Interviewer: What is the target, and where does the binder sit?

Designer: It is a DUF5405 family protein from Enterobacteriaceae. The site combines a partly hydrophobic helical surface, covered mainly by the heavy chain of an antibody Fv, with strands and loops whose charged residues face the light chain. Every structure and binding effect here, however reasonable, is computed rather than measured.

Interviewer: The target sequence is: MDLQETALLNNWLKVVVLSNGDLALKDLTRDKETGNKVESVIAIYSNQLNLLADMGNLLVKRAIYLKQITSFDDFAKLNEEFSATCRAELNKLNA

The starting design is: VH: QVQLVQSGAEVKKPGASVKVSCKASGYTSLLANTHWVRQAPGQGLEWMGYIGVLSGNTNYHQNFKDRVTMTRDTSISTAYMELSRLRSDDTAVYYCARRDLGFFSTNQMEPWGQGTTVTVSS VL: DIVMSQSPSSLSASVGDRVTITCKSSQSLLDEYKGDQLLAWYQQKPGKSPKLLIYWHDERASGVPDRFSGSGSGTDFTLTISSLQPEDFATYYCQQEKDGYTFGQGTKLEIK

This is the structural model for those sequences.
């Protein structure tokens, strides 16, 4: 099962392709007592678009937590930016 | 990849103000902070604060909050740091650094601009 | 303000030596939400901008040689260079990112 991994950057989220073809989004944390890295499943998806939608939601929640967005216009711009980033990454794979 | 290019060196008299610019080029996310860090000759790095590219929200270190103003113009991908009521001990190299907060970054200060030397002398 | 203290302030070492630089914070750098240690290490060569080496206390940045490693937790952190190379002559800074983004005073590494 772990042989079919796809990791995200920056150690905070991980995407894994499961043996049945589903996608698992994992949260990466550390055990506060041992310092060991811990993975926990956030959700499992049958297609890429649902995964990307939830990653987009996590990006927005992080931006709110970091106080980087303060208006609905900021929210719209952030979603536009995420969509453009996903398109750019897909274009690199298809080139 | 993102590159940061800063405005040129400045020579100022005590009491004046200086405004340093930092232009980002290449693909840039709006979910980022532009940080300003200075370094006096022979001294260490001193964090001054940041401005959010998207929100324009600022967070200034206490030592600078009365004299620093950070702004940005998203239409030209440029951040600005203005330091007022300059003193001779404000002589330093002023760096901008981008901290990209998205999934595709370390979420750390990289890249850095080349630095802008500001000399304050009477 | 979280105060960052580095030691030593300078050191001399030979090529091939194992070097350690320590950094102590006035408060725990533990992110209670994710369990990460919010500390980074930077290298700065004379006349150059700083370069990120280590983030979240032990994660090596892209392109950084594996002779650089970070360790520690809470308030006590260490940067280790396992086999010193001539290009490692530089000043090293730790930085906290838990509350503000303040730097240690720096450690100047001179090669004998």

Numbering runs sequentially along each chain, not by an antibody scheme. What does the first step, heavy G52A in CDR-H2, do?

Designer: Predicted binding is stronger, so it becomes the running best. Alanine, like glycine, only grazes target Q68. Contacts shift elsewhere, with heavy L54 reaching target L78 and light Y55 hydrogen bonding to target N11, so the methyl may help by settling the loop.

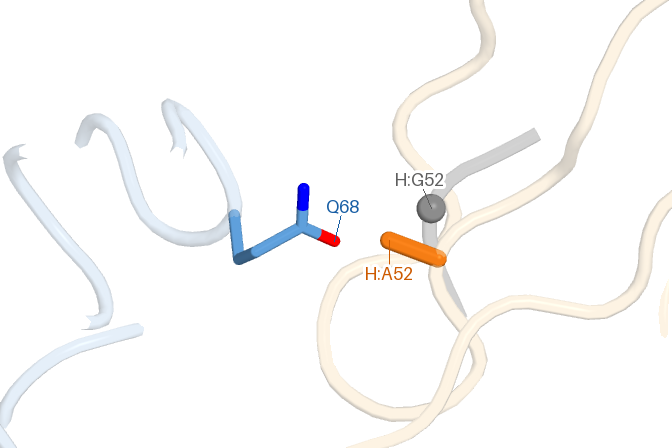
Heavy G52A beside target Q68, with the old side chain gray, the new one orange and target residues blue. Only one of the repeated predictions is pictured each time, with dashes for its possible hydrogen bonds; the text counts only contacts that most of the models share.

Interviewer: And heavy S55V, in the same loop?

Designer: Predicted affinity is lower, and serine stays. Valine trades serine's contact with target D74 for packing against Q68 and I69, while heavy L54 loses target L78. A branched side chain may fit this loop poorly.

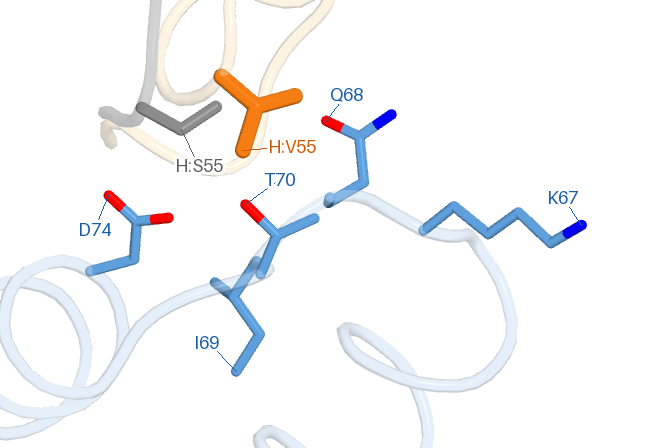
Heavy S55V with target Q68, I69 and D74.

Interviewer: What about heavy F103Y in CDR-H3?

Designer: It is more likely to bind, by the model, and is carried forward. Both rings lie against target L13, M55, L59 and F82, but tyrosine adds a hydrogen bond to the M55 backbone. That probably gives its hydroxyl the partner a polar group needs in hydrophobic surroundings.

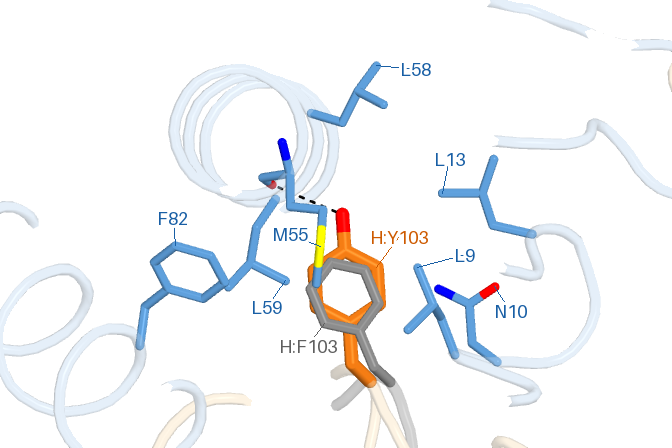
Heavy F103Y among target L9, L13, M55, L59 and F82.

Interviewer: How does heavy L54R in CDR-H2 fare?

Designer: Predicted binding is far weaker, so leucine remains. It rests against target I69, D74 and K77, whereas the arginine variant cannot be placed reliably. A long, charged side chain may be unable to reproduce that packing.

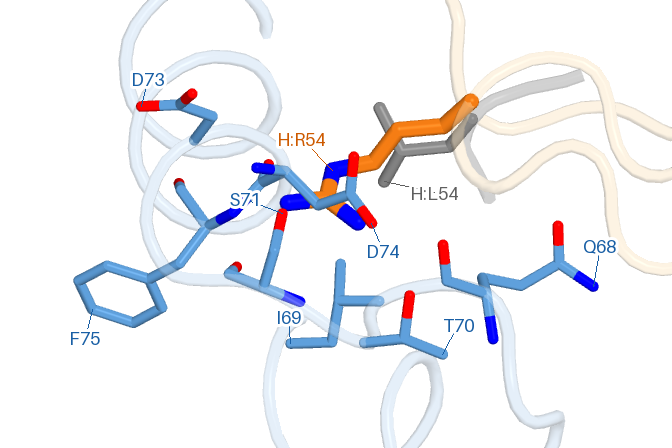
Heavy L54R, laid onto the earlier design's pose, near target I69, D73 and D74.

Interviewer: What happens with light K34Q in CDR-L1?

Designer: The model makes it less likely to bind, and it is dropped. Glutamine keeps the contact with target W12 and the backbone hydrogen bond to R30, but loses lysine's salt bridge to D27. That may be the cost in this setting.

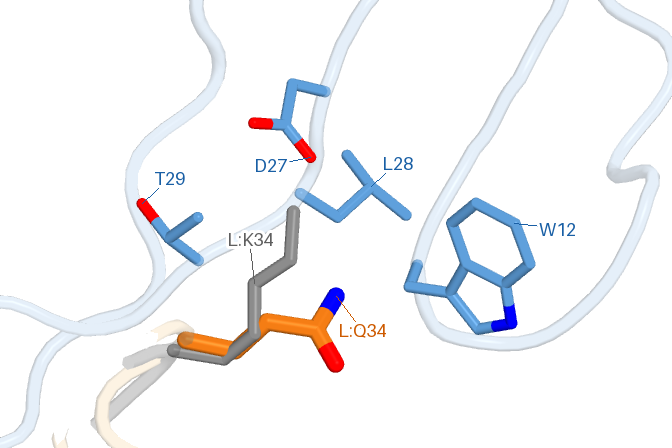
Light K34Q with target W12, D27 and T29.

Interviewer: And heavy S55G?

Designer: Predicted affinity rises, giving a new running best. Serine only brushes the target here, while glycine's backbone hydrogen bonds to target Q68 and T70. Having no side chain may let the loop approach more closely, which also fits the valine result.

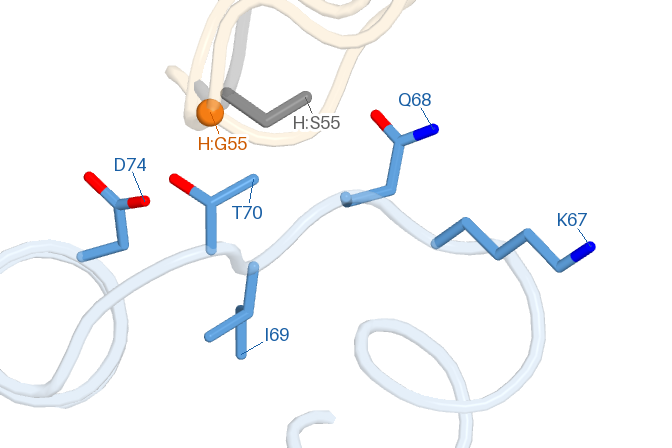
Heavy S55G beside target Q68, I69 and T70.

Interviewer: What does light E59S do in CDR-L2?

Designer: Predicted binding is about the same, so the running best stands. Glutamate's salt bridges to target R30 and K37 disappear, and serine hardly reaches either. Such pairs may add little when water competes for the charges.

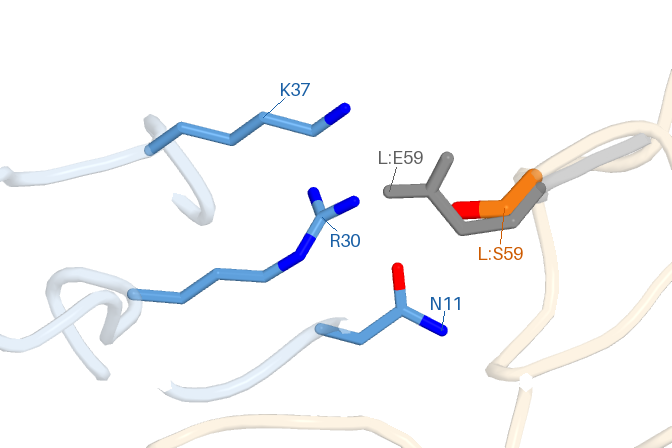
Light E59S with target R30 and K37.

Interviewer: How about heavy L31A in CDR-H1?

Designer: It is far less likely to bind, by the model, and is set aside. Leucine nestles among target L59, A63, Q68 and L78. No dependable arrangement emerges with alanine, whose methyl is presumably too small for that space.

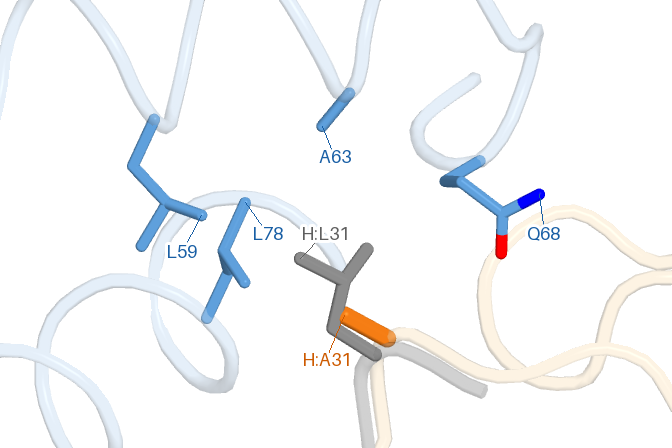
Heavy L31A among target L59, A63, Q68 and L78.

Interviewer: What if light E32W in CDR-L1 comes with light W56S and H57E in CDR-L2?

Designer: Predicted affinity hardly moves, and none is kept. Light W32 replaces a salt bridge to target K32 with packing, preserving the backbone hydrogen bond. Light positions 55 and 56 lose target N11, and light 57 loses its faint contact with target R30. These effects could be small or could cancel.

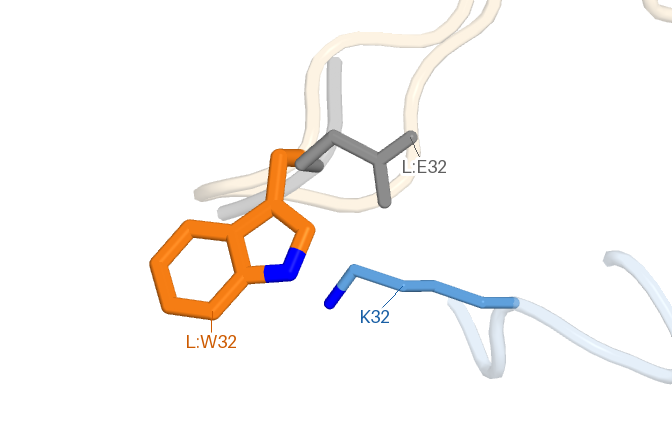
Light E32W beside target K32.

Interviewer: And heavy Y27H in CDR-H1?

Designer: The model finds it about as likely to bind, so tyrosine stays. Although it hydrogen bonds to target E81 and T85 in the starting design, it only skims them in the running best. Histidine makes no lasting contact, but there seems little to lose.

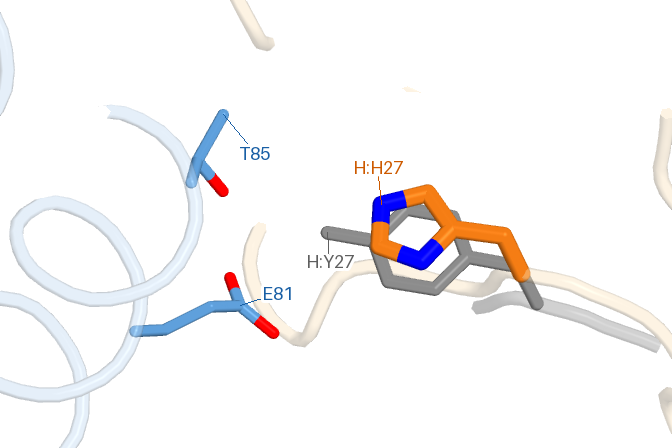
Heavy Y27H near target E81 and T85.

Interviewer: What comes of light K34S, G35Y and E59I together?

Designer: Predicted binding stays level, and the running best is unchanged. Light S34 keeps the backbone bond to target R30 but loses the D27 salt bridge, and light I59 gives up those to target R30 and K37. Light Y35 lies against target R30 and K32, which glycine scarcely reaches. That may compensate, so the bridge to D27 appears dispensable in some settings.

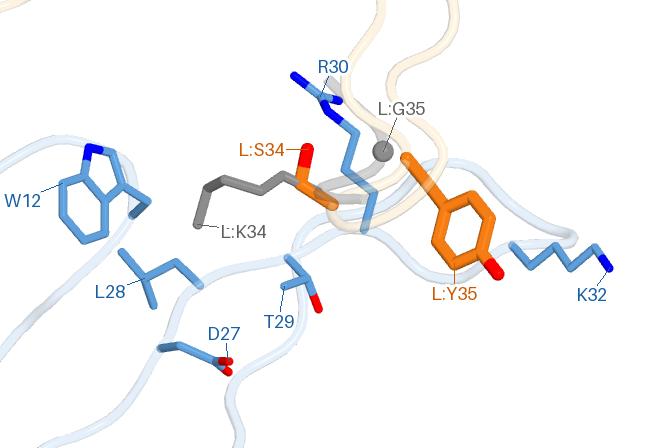
Light K34S and G35Y with target D27, R30 and K32.

Interviewer: What about heavy N33D in CDR-H1?

Designer: Predicted affinity falls, so asparagine is retained. Both side chains hydrogen bond to target Q68, so that contact does not explain it. Hydrogen bonds elsewhere to target T70 and W12 vanish, and holding a charge beside neutral Q68 may be costly.

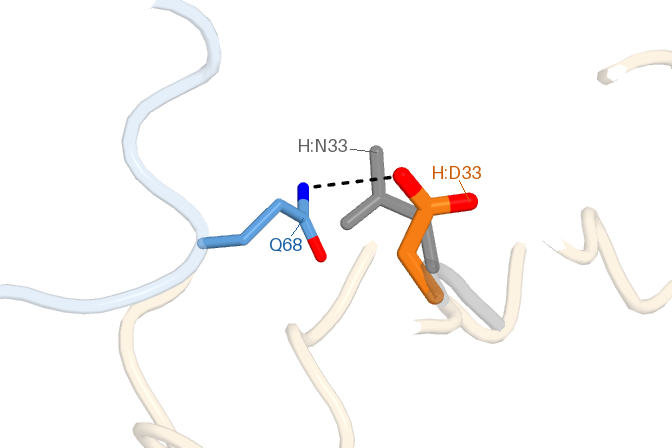
Heavy N33D beside target Q68.

Interviewer: How does the step combining heavy G55S, heavy N107D and light D36N turn out?

Designer: Predicted binding strengthens, and all three enter the running best. In CDR-H3, heavy D107 forms a salt bridge with target R62, replacing hydrogen bonds to W12 and R62. Heavy S55 bonds to the target Q68 backbone but lacks glycine's bond to T70, and light N36 in CDR-L1 loses a salt bridge to target R30. The new charge pair is a plausible contributor, but no replacement is isolated here.

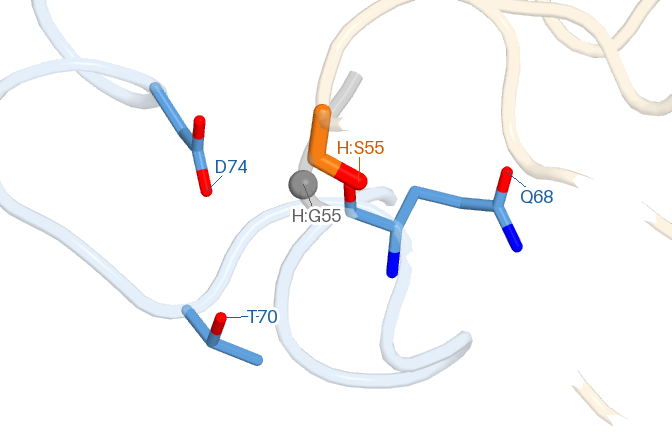
Heavy G55S with target Q68, T70 and D74.

Interviewer: What does heavy L31A do on this background?

Designer: It weakens predicted binding, and leucine stays. Packing against target L59, Q68 and L78 gives way to glancing contact with Q68, L78 and E81. The penalty is smaller than before, but both results suggest this spot needs hydrophobic bulk.

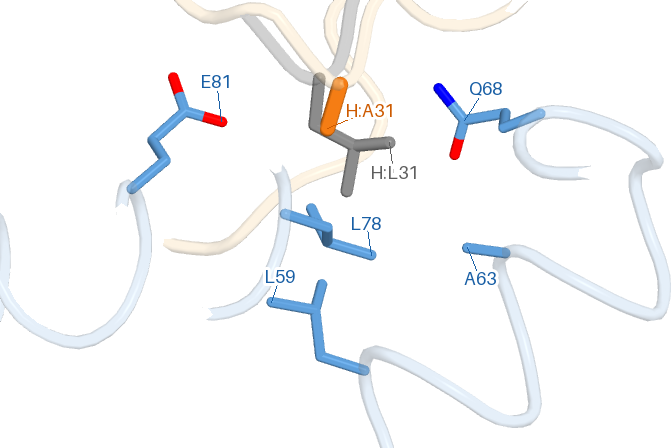
Heavy L31A with target L59, Q68, L78 and E81.

Interviewer: And light N36Y?

Designer: Predicted affinity is essentially unchanged, so it is not adopted. Asparagine only grazes target R30, whereas tyrosine packs against T29 and R30 and hydrogen bonds to the L28 backbone. The contacts do not explain why this brings no gain.

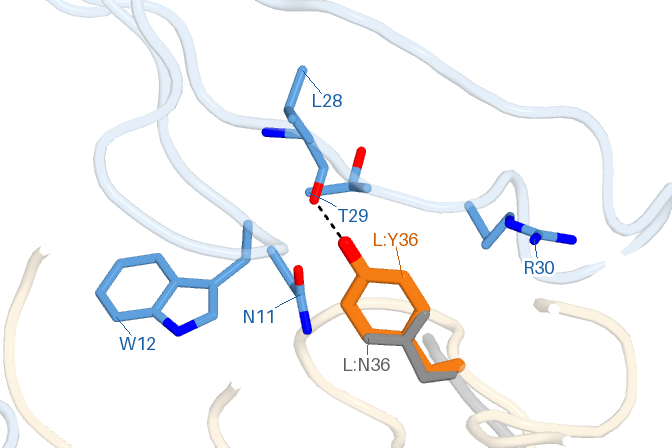
Light N36Y with target L28, T29 and R30.

Interviewer: What follows from heavy L54D?

Designer: Predicted affinity is much lower, and the replacement is discarded. Leucine now lies against target D74, K77 and L78, while aspartate yields no trustworthy structure of the complex. Since both charges fare badly, nonpolar packing seems to matter despite the charged neighbours.

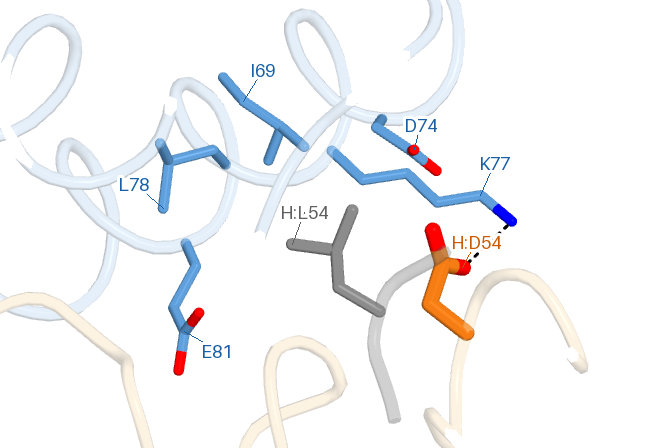
Heavy L54D near target D74, K77 and L78.

Interviewer: How does light Y33W in CDR-L1 compare?

Designer: It is about equally likely to bind, by the model, so tyrosine remains. A marginal contact with target Y65 becomes packing against W12, R62 and Y65. Covering more surface is apparently not enough here.

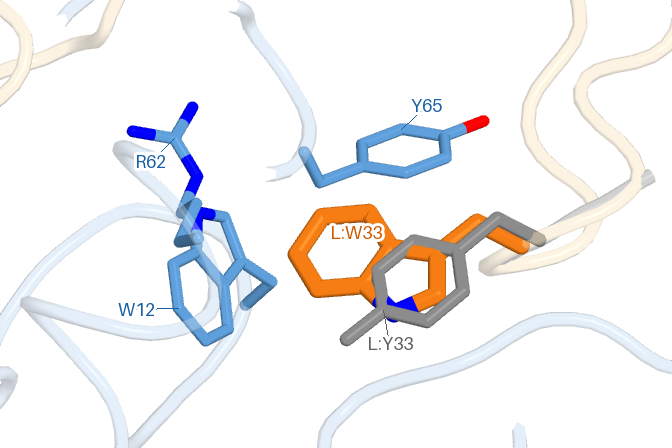
Light Y33W with target W12, R62 and Y65.

Interviewer: And light G35W, in the same loop?

Designer: There is no real change in predicted binding, and glycine stays. Tryptophan leans on target R30 and K32, which glycine only brushes, but light E32 loses its salt bridge to target K32. The two effects may offset each other.

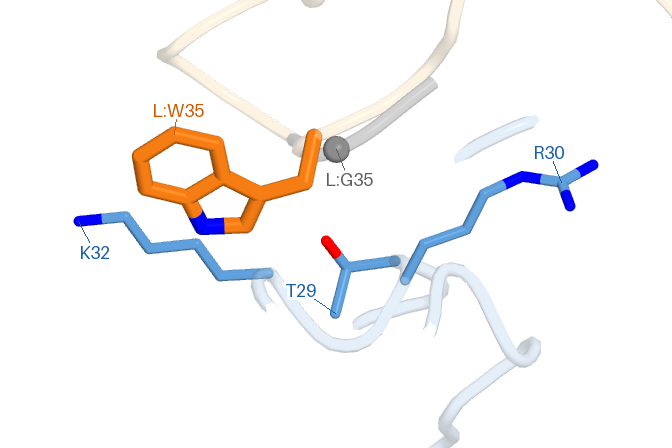
Light G35W beside target R30 and K32.

Interviewer: Which design is best overall?

Designer: The one carrying heavy G52A, F103Y and N107D with light D36N, and with heavy 55 back at serine. Its predicted binding is far stronger than the starting design's, though confidence in the modelled interface is moderate.

Its sequence is: VH: QVQLVQSGAEVKKPGASVKVSCKASGYTSLLANTHWVRQAPGQGLEWMGYIAVLSGNTNYHQNFKDRVTMTRDTSISTAYMELSRLRSDDTAVYYCARRDLGYFSTDQMEPWGQGTTVTVSS VL: DIVMSQSPSSLSASVGDRVTITCKSSQSLLDEYKGNQLLAWYQQKPGKSPKLLIYWHDERASGVPDRFSGSGSGTDFTLTISSLQPEDFATYYCQQEKDGYTFGQGTKLEIK

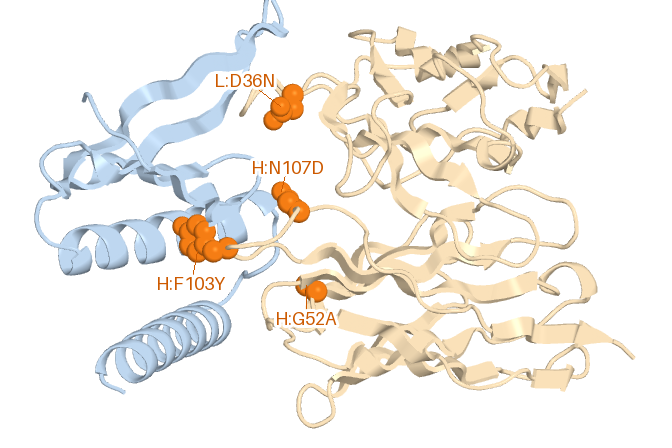
The whole final complex, with the target pale blue, the binder pale orange and side chains that differ from the start as orange spheres.

Interviewer: So what does this target want from a binder?

Designer: The predictions favor hydrophobic anchors on the heavy chain: leucine at heavy 31 against target L59 and L78, leucine at heavy 54 against target D74, K77 and L78, and tyrosine at heavy 103, filling a hydrophobic patch while bonding to the target M55 backbone.

Around target Q68, they favor alanine at heavy 52, neutral asparagine at heavy 33 and a small residue at heavy 55, where glycine beats serine when compared alone. Aspartate at heavy 107, facing target R62, has support only as part of a combination. The light chain is more tolerant, although lysine at light 34, near target D27, is preferred to glutamine.

They argue against shrinking heavy 31, putting a charge at heavy 54, or using aspartate at heavy 33 or valine at heavy 55. Larger aromatics in CDR-L1 add contacts without raising predicted affinity.